# Substitutions in an antibody Fv modelled against a Runella DUF2007 domain-containing protein

The target is a DUF2007 domain-containing protein from Runella.

Target sequence: MEFIEIYSGTWIQCQMAKKLLESVKIKAILKDPNMGSSSTFCRPRGNIKLLVLDSDYESATNIVTKL

Starting Fv, numbered sequentially along each chain: VH: EVQLQQSGAELVRPGASVKLSCTASGFTFTDSSMHWVKQRPEQGLEWIGRIGPSTGTTRYAPKFQDKATITADTSSNTAYLQLSSLTSEDTAVYYCTRTESWYIPKLDYWGQGTTLTVSS VL: DIQMTQTTSSLSASLGDRVTISCRASQDIGDRVNWYQQKPDGTVKLLIYYANELQSGVPSRFSGSGSGTDYSLTISNLEQEDIATYFCQQSRSLIFTFGGGTKVEIK

Predicted complex (target, then binder):
């Protein structure tokens, strides 16, 4: 099984989505795509990726689309 | 440079099987999923299925469950589409294409297509 | 299965025109729509992903818009090389489906 991106947003948006997914037993991870190793916590917009296993893709996408 | 090079045209008889190939270069083959897409003359594109080459895990569209078998060989960076019990409905151009792991699903590079003709 | 419908199968326009191609999904797909160009020689390229993101190397005259069930591809300044058939595709499900295609011709 492989991880697939389902959403991107701020760190806070992704943490909220991750918490929601985990509450229904869907494993989710966050990835900072790191634009050459200089990615920092000070970037409040649009760059954090939320990933799930491909087997969870459809159910996870249902959940995050309602946010 | 990402390239997906497909095998040449095939002319086969009804009832036979065929195995089409797609050889990848310019990227890490195991960081992707390989997909197959069918296009019949004057019709749209139909997604057949995919394989994750590192895991061997496959997924198929329901209409192709009993028609298609997708495999991959990581030592040659090659994905295969085997079609069984061929009929005239299988006459089409077949494309291989890829999605990248860790990214939102998009079919970002396509092979040149392989024409399969099923004729008695 | 999620069905994707492109009701316009072909259209003709002049060089320099703004062309809009529509695509409708059978259910809300949450911007999980990609757009592809198929040239007359069969070559297929990804143009737009995630409704409005421009794929690397694609001219900026291509853009995507829409939400929910209704999505569009726009070519802002039609060029000769844009003669092709354009397909939408949903990725809301990993069982992908495509629209029927819209062929663009230049008068």
């Amino acid at each position: 099984m492989e991880f697939i991106e389902i959403y991107s947003g701020t760190w806070i948006q992704c943490q909220m989505a991750k918490k929601l997914l985990e509450s229904v037993k869907i494993k989710a991870i966050l990835k900072d795509p790191n634009m050459g190793s200089s990615s920092t916590f000070c970037r409040p917009r649009g760059n954090i990726k939320l990933l799930v296993l491909d087997s969870d893709y459809e159910s996870a996408t249902n959940i995050v689309t309602k946010l | 440079e990402v390239q997906l090079q497909q095998s040449g045209a095939e002319l086969v008889r009804p009832g036979a099987s065929v195995k089409l190939s797609c050889t990848a270069s310019g990227f890490t083959f195991t960081d992707s999923s390989m997909h197959w897409v069918k296009q019949r003359p004057e019709q749209g594109l139909e997604w057949i299925g995919r394989i994750g080459p590192s895991t061997g895990t496959t997924r198929y569209a329901p209409k192709f469950q009993d028609k298609a078998t997708i495999t991959a060989d990581t030592s040659s960076n090659t994905a295969y589409l085997q079609l069984s019990s061929l009929t005239s409905e299988d006459t089409a151009v077949y494309y291989c294409t890829r999605t990248e792991s860790w990214y939102i699903p998009k079919l970002d590079y396509w092979g040149q297509g392989t024409t399969l003709t099923v004729s008695s | 299965d999620i069905q994707m419908t492109q009701t316009t199968s072909s259209l003709s326009a002049s060089l320099g025109d703004r062309v809009t191609i529509s695509c409708r999904a059978s259910q809300d797909i949450g911007d999980r729509v990609n757009w592809y160009q198929q040239k007359p020689d069969g070559t297929v390229k990804l143009l737009i992903y995630y409704a409005n993101e421009l794929q690397s190397g694609v001219p900026s005259r291509f853009s995507g818009s829409g939400s929910g069930t209704d999505y569009s591809l726009t070519i802002s300044n039609l060029e000769q090389e844009d003669i092709a058939t354009y397909f939408c595709q949903q990725s809301r499900s990993l069982i992908f489906t495509f629209g029927g295609g819209t062929k663009v011709e230049i008068k």

Binding was never measured; every structure and outcome described here came from a computational prediction.

## Round 1: light-chain R92G

Light-chain R92, in CDR-L3, lay against T61 and N62 on a target helix and hydrogen-bonded to N62. Its replacement with glycine was strongly disfavored by the calculation, and the starting design remained the reference. The variant could not be placed reliably on the target. Glycine has no side chain to cover the helix or reach N62, and it may also have loosened the loop.

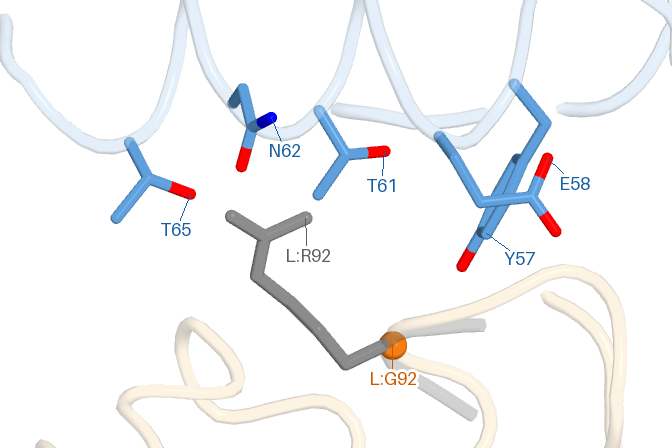
Light-chain R92G overlaid on the reference pose near target T61 and N62, with the old side chain gray, the new residue orange and target residues blue. Throughout, dashed lines are the polar contacts of just the one model drawn; the discussion ignores those that don't recur across predictions.

## Round 2: heavy-chain S32R and Y103F, light-chain L94P

Heavy-chain S32 grazed target E2, and heavy-chain Y103 grazed target I4 and E5. Light-chain L94 rested on target D54 and Y57, with its backbone hydrogen-bonded to E58. The calculation strongly disfavored the combined substitutions, and no dependable binding mode emerged. Proline lacks an amide hydrogen and could have broken the bond to E58, but the other substitutions may have contributed too.

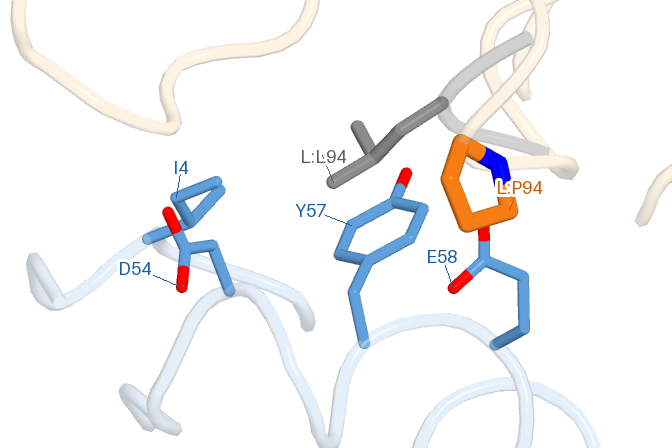
Light-chain L94P overlaid on the reference pose beside target I4, D54, Y57 and E58.

## Round 3: heavy-chain G52T

Heavy-chain G52, in CDR-H2, made only a glancing contact with target E2. With threonine there, the calculation was essentially indifferent, and the reference was kept. The new residue also just skimmed E2, while contacts from heavy-chain W102 to target I29 and heavy-chain P105 to target I4 dropped out. There seemed to be room for a small side chain, but little for it to do.

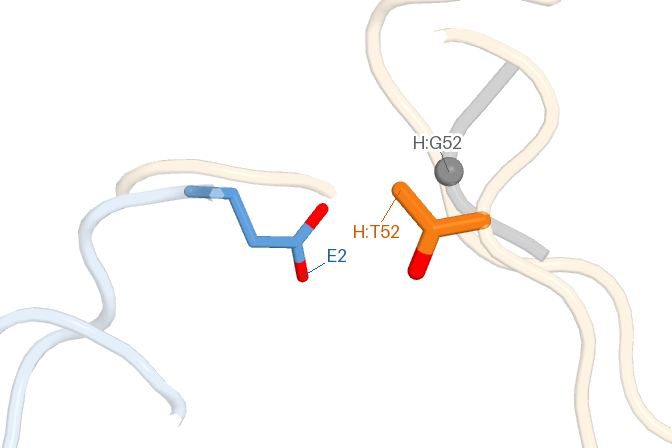
Heavy-chain G52T beside target E2.

## Round 4: light-chain S91F

Light-chain S91, in CDR-L3, hydrogen-bonded to target Y57 through its backbone. Phenylalanine in its place was favored by the calculation, and this variant became the reference.

The backbone bond persisted, and light-chain S93 gained a hydrogen bond to target E58. Heavy-chain W102 lost touch with target I29, and heavy-chain I104 lost its backbone bond to target E5. The ring itself made no new target contact, so its benefit may have been indirect, perhaps through bracing CDR-L3.

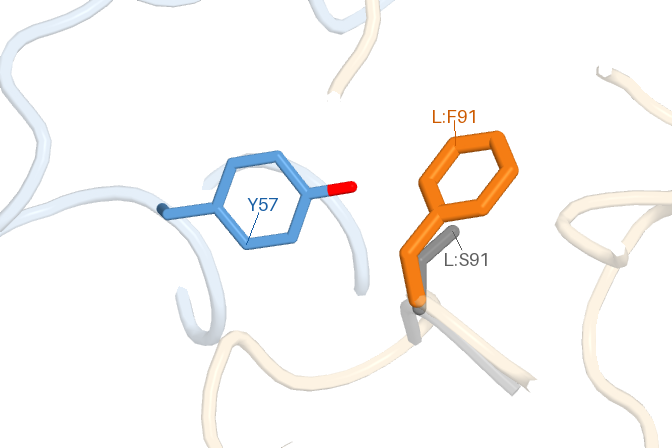
Light-chain S91F beside target Y57.

## Round 5: light-chain R92T

Light-chain R92, still lying along target T61 and N62 and bonded to the latter, was changed to threonine. This was heavily disfavored by the calculation, which left the docking uncertain. Threonine can hydrogen-bond and is less flexible than glycine, so the failure of both suggested a need for arginine's reach or its guanidinium group.

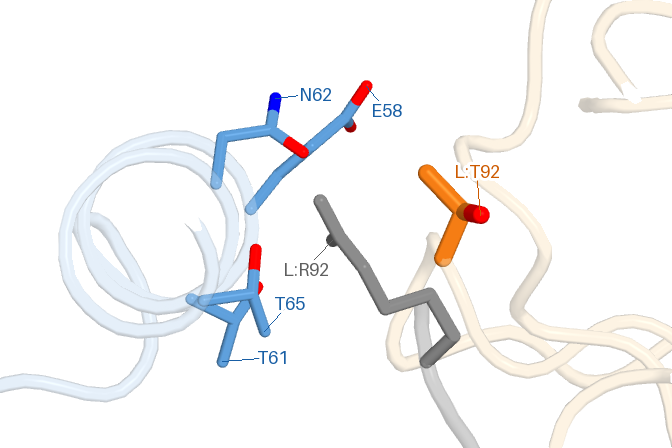
Light-chain R92T near target E58, T61, N62 and T65.

## Round 6: light-chain L94S

In the reference, light-chain L94 nestled against target I4, D54 and Y57 and kept its backbone bond to E58. Serine was strongly disfavored by the calculation, and no trustworthy complex resulted. Since serine retains the backbone groups for that bond, the likely loss was leucine's nonpolar bulk, which bridged the target's strand and helix.

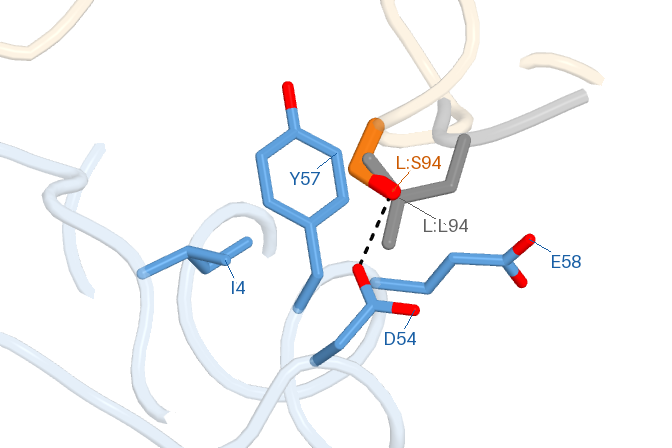
Light-chain L94S near target I4, D54, Y57 and E58.

## Round 7: heavy-chain R59D and Y103N, light-chain R92N

Heavy-chain R59 formed a salt bridge with target E58, heavy-chain Y103 brushed target I4 and E5, and light-chain R92 engaged target T61 and N62. Together, the substitutions were sharply disfavored by the calculation, with no reliable placement of the Fv. Both arginines had given way to shorter residues, so either loss was a plausible cause, and the effect of Y103N could not be separated.

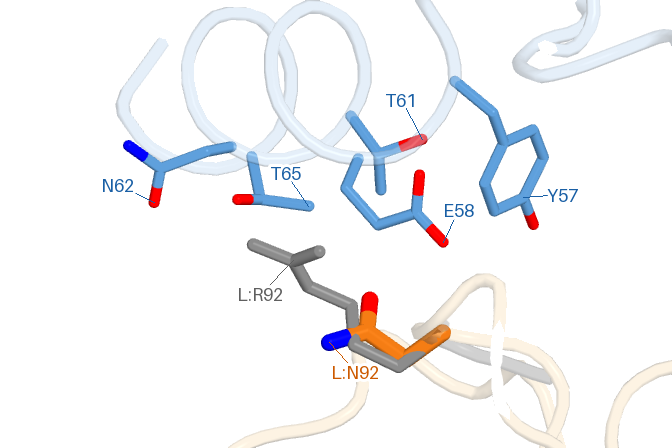
Light-chain R92N overlaid on the reference pose near target T61 and N62.

## Round 8: heavy-chain R59D

Heavy-chain R59, the CDR-H2 partner of target E58, was now changed to aspartate alone. The calculation strongly disfavored it and again settled on no credible arrangement. The charge reversal probably replaced attraction with repulsion near the acidic target residues D54 and E58. It was sufficient to account for the previous result, without clearing the other substitutions.

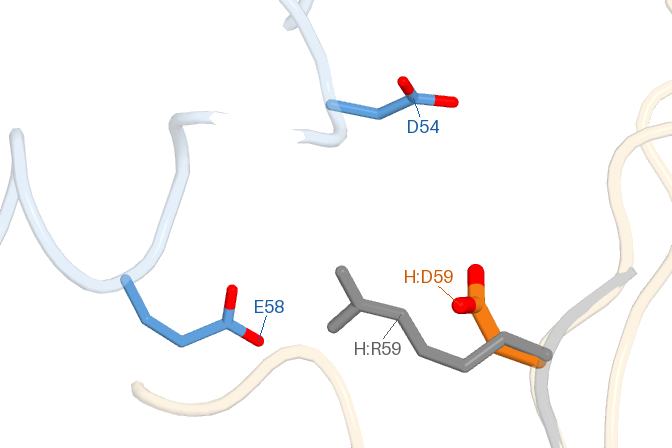
Heavy-chain R59D overlaid on the reference pose near target D54 and E58.

## Round 9: light-chain R32I

Light-chain R32, in CDR-L1, hydrogen-bonded to the backbone of target I6 and leaned on T61. Isoleucine was strongly disfavored by the calculation, leaving the binding mode unresolved. A short hydrocarbon side chain cannot donate to a backbone carbonyl, so the substitution presumably removed a tether spanning the target's strand and helix.

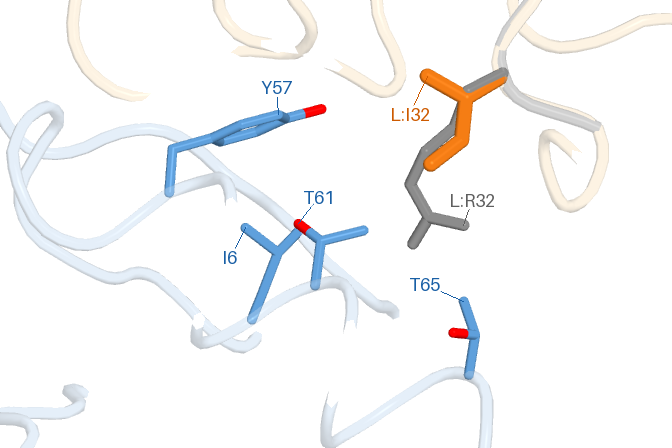
Light-chain R32I overlaid on the reference pose near target I6 and T61.

## Round 10: heavy-chain Y103T

Despite its size, heavy-chain Y103 in CDR-H3 only skirted target I4 and E5. The calculation favored threonine here, and Y103T joined light-chain S91F in the new reference.

T103 formed a backbone-to-backbone hydrogen bond with target E5, although heavy-chain S101 lost its bond to target E2. With heavy-chain W102 already bonded to the backbone of target F3, this extended a strand-like pairing. Threonine's β-branching suits an extended backbone and may have helped the loop align.

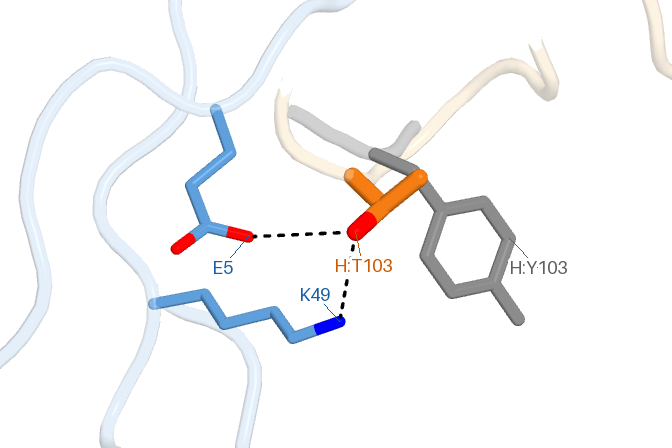
Heavy-chain Y103T near target E5 and K49.

## Round 11: heavy-chain T55S and W102Y, light-chain S93T

Heavy-chain T55 touched target M1 and hydrogen-bonded to its backbone. Heavy-chain W102 paired with the backbone of target F3 and lay against F3 and L51, while light-chain S93 hydrogen-bonded to target E58. The set was favored by the calculation, and all three substitutions entered the reference.

Heavy-chain S55 kept the bond to M1 but not the packing, Y102 preserved the tryptophan's contacts, and light-chain T93 rested against E58 instead of bonding to it. Tyrosine was apparently large enough for the hydrophobic patch. These contacts did not explain the gain, and no single substitution could be credited.

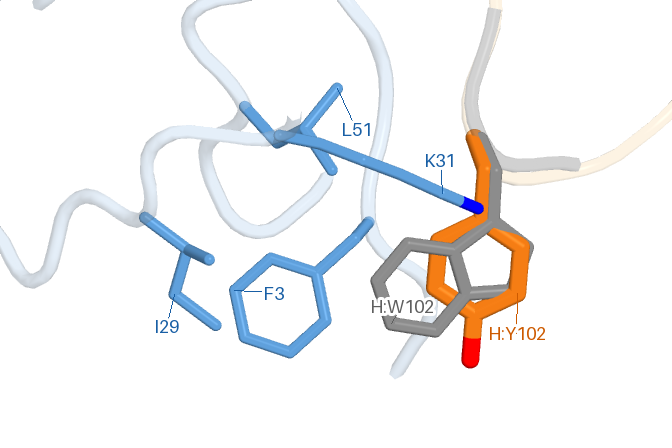
Heavy-chain W102Y near target F3, I29, K31 and L51.

## Round 12: heavy-chain T57V, I104P and K106R

On the heavy chain, T57 lightly touched target M1, I104 lay against target E5, and K106 had no persistent target contact. The calculation strongly disfavored this combination. V57 and R106 held no lasting contact and P104 still met E5, but heavy-chain T103 lost its backbone bond to E5. The neighboring proline might have distorted the pairing, though this round could not isolate it.

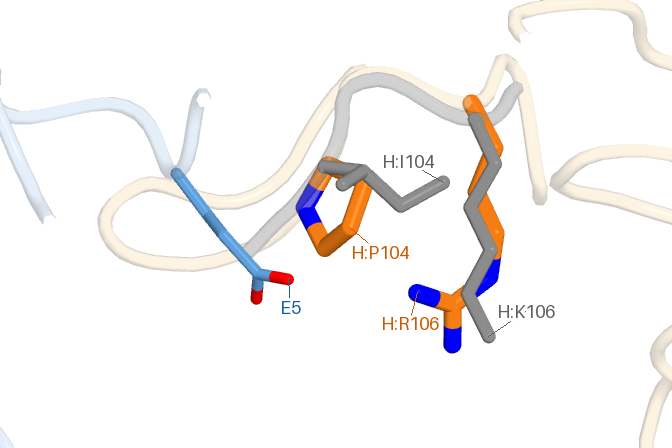
Heavy-chain I104P and K106R near target E5.

## Round 13: heavy-chain P105T

Heavy-chain P105, in CDR-H3, sat against target I4. Threonine was disfavored by the calculation, so the proline stayed.

T105 only grazed target E5. Heavy-chain Y102 switched its backbone bond from target F3 to E5 and contacted K31, while heavy-chain T103 gained a further bond to E5. The heavy-chain S33 bond to target E2 and the R59 salt bridge to target E58 both disappeared. The loop seemed to have slipped along the strand, suggesting that proline's rigidity maintained the register.

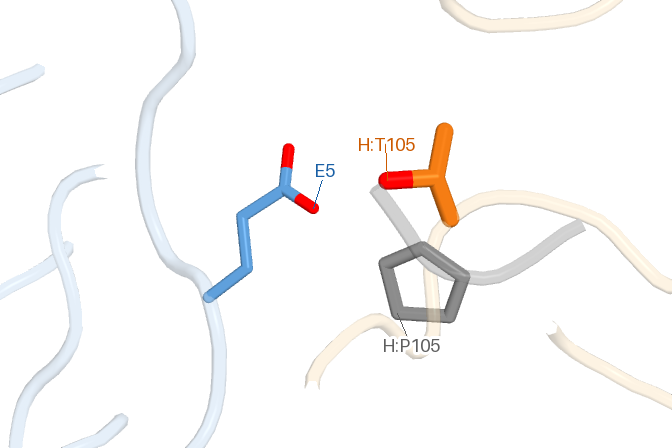
Heavy-chain P105T near target E5, with the reference binder overlaid on the new pose.

## Round 14: heavy-chain P53I and I104P, light-chain G30L

Heavy-chain P53 brushed target E2, heavy-chain I104 contacted target E5, and light-chain G30 had no consistent partner. This variant was heavily disfavored by the calculation.

Heavy-chain I53 and P104 kept their predecessors' contacts, light-chain L30 reached target T65, and heavy-chain S55 bonded to target E2. However, the heavy-chain R59 salt bridge was lost, as were the backbone bonds from heavy-chain T103 to target E5 and light-chain L94 to target E58. Peripheral gains apparently could not offset central losses.

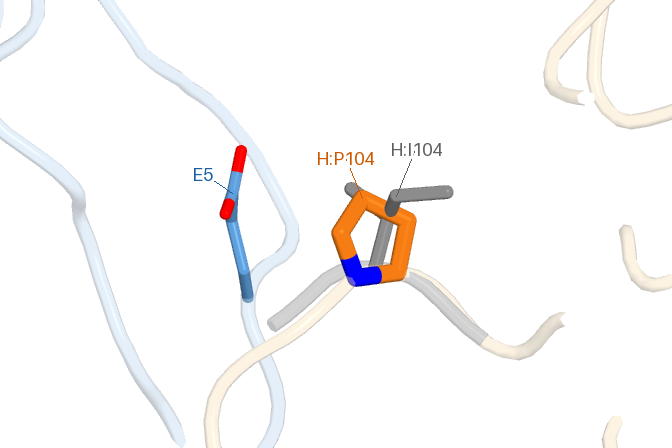
Heavy-chain I104P beside target E5, in the variant also carrying heavy-chain P53I and light-chain G30L.

## Round 15: heavy-chain I104P

Heavy-chain I104, resting on target E5, was next replaced by proline alone. The calculation disfavored it, though less severely than either combination containing it. P104 still contacted E5, heavy-chain T103 kept its backbone bond, and heavy-chain R50 gained a salt bridge to target E2. The contacts did not explain the penalty, which may have reflected backbone strain. The larger earlier losses probably involved the accompanying substitutions.

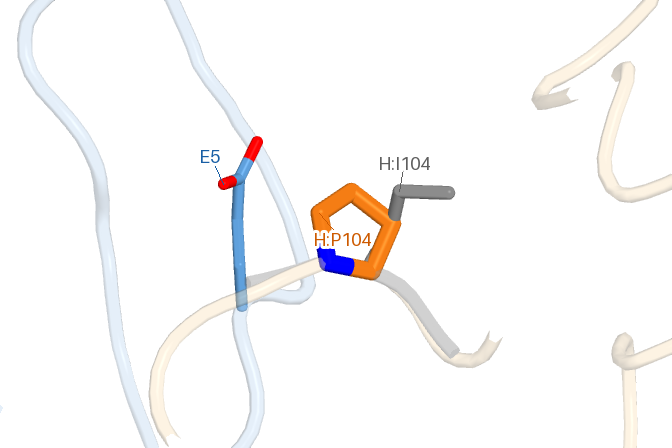
Heavy-chain I104P beside target E5.

## Round 16: heavy-chain S101P

Heavy-chain S101, in CDR-H3, by now only skimmed target E2 and F3. Proline was neither favored nor disfavored by the calculation, and serine was retained. P101 kept just a faint contact with F3, suggesting that the hydroxyl was dispensable and a compact ring acceptable.

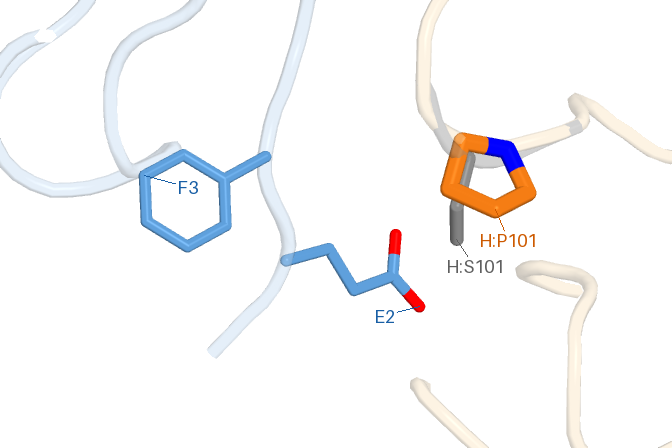
Heavy-chain S101P near target E2 and F3.

## Round 17: heavy-chain G52S

Heavy-chain G52, still marginally touching target E2, was changed to serine. The calculation showed no real preference, so the reference stood. S52 did hydrogen-bond to E2, but a bond near the target's terminus may merely have replaced one to water. As with threonine, a small polar residue was tolerated without benefit.

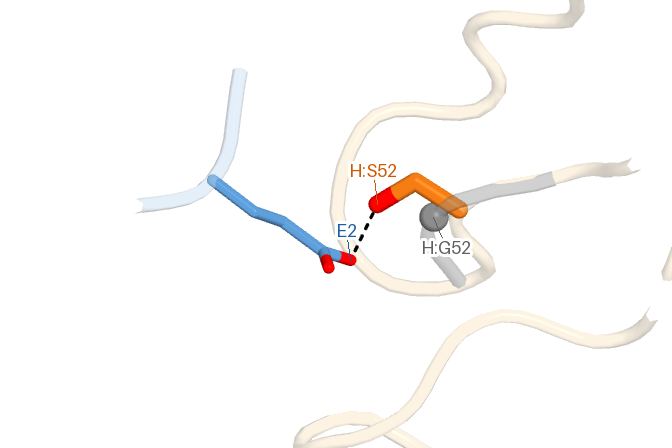
Heavy-chain G52S beside target E2.

## Round 18: heavy-chain S101K

Heavy-chain S101, with its light contacts to target E2 and F3, was replaced by lysine. This substitution was disfavored by the calculation and not kept. K101 lay against E2 without forming a salt bridge. Given that serine and proline were both accommodated, lysine's length or unpaired charge was the likely liability.

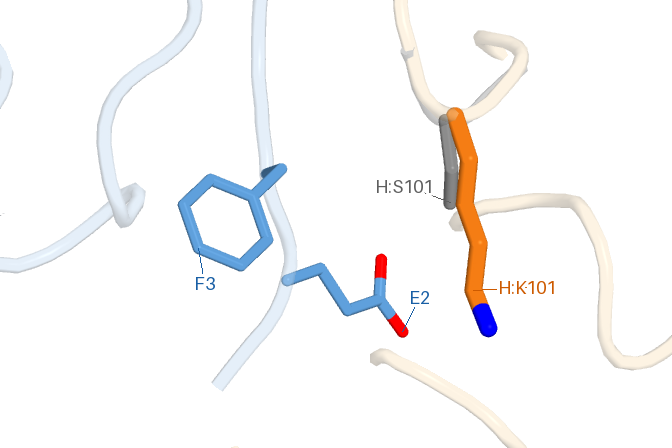
Heavy-chain S101K near target E2 and F3.

## The final design

The best design was the reference from round 11, carrying heavy-chain T55S, W102Y and Y103T and light-chain S91F and S93T. The calculation strongly favored it over the start, although confidence in its predicted interface was only moderate.

Final sequence: VH: EVQLQQSGAELVRPGASVKLSCTASGFTFTDSSMHWVKQRPEQGLEWIGRIGPSSGTTRYAPKFQDKATITADTSSNTAYLQLSSLTSEDTAVYYCTRTESYTIPKLDYWGQGTTLTVSS VL: DIQMTQTTSSLSASLGDRVTISCRASQDIGDRVNWYQQKPDGTVKLLIYYANELQSGVPSRFSGSGSGTDYSLTISNLEQEDIATYFCQQFRTLIFTFGGGTKVEIK

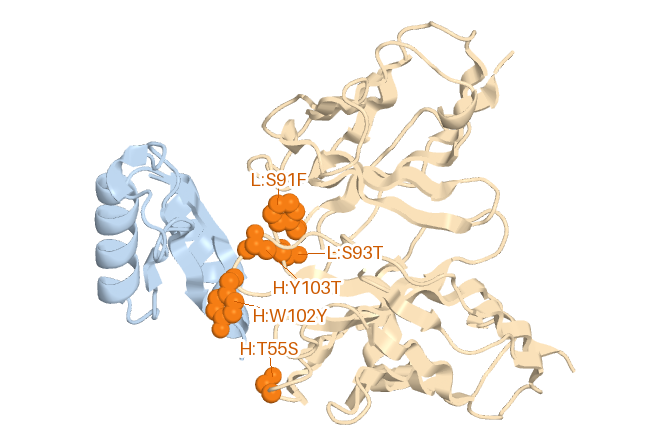
The final complex, with the target pale blue, the binder pale orange and side chains that differ from the start as orange spheres.

## What the predictions favored against this target

Along the target helix, the predictions favored long, basic side chains: heavy-chain R59 paired with target E58, light-chain R92 reaching target T61 and N62, and light-chain R32 linking target T61 to the I6 backbone. Heavy-chain R50 paired with target D54, but was never varied. Light-chain position 94 called for hydrophobic bulk against target I4 and Y57, and phenylalanine was preferred to serine at light-chain 91.

Along the target strand, they favored backbone pairing between CDR-H3 and target F3 and E5. On the heavy chain, that meant an aromatic residue at 102 over target F3 and L51, threonine at 103, isoleucine at 104 and proline at 105 against target I4.

The changes to avoid were shortening light-chain R32, R92 or L94, placing an acid opposite target E58, putting proline at heavy-chain 104 or removing it from 105, and putting lysine at heavy-chain 101. Extra contacts with target E2 brought no predicted advantage.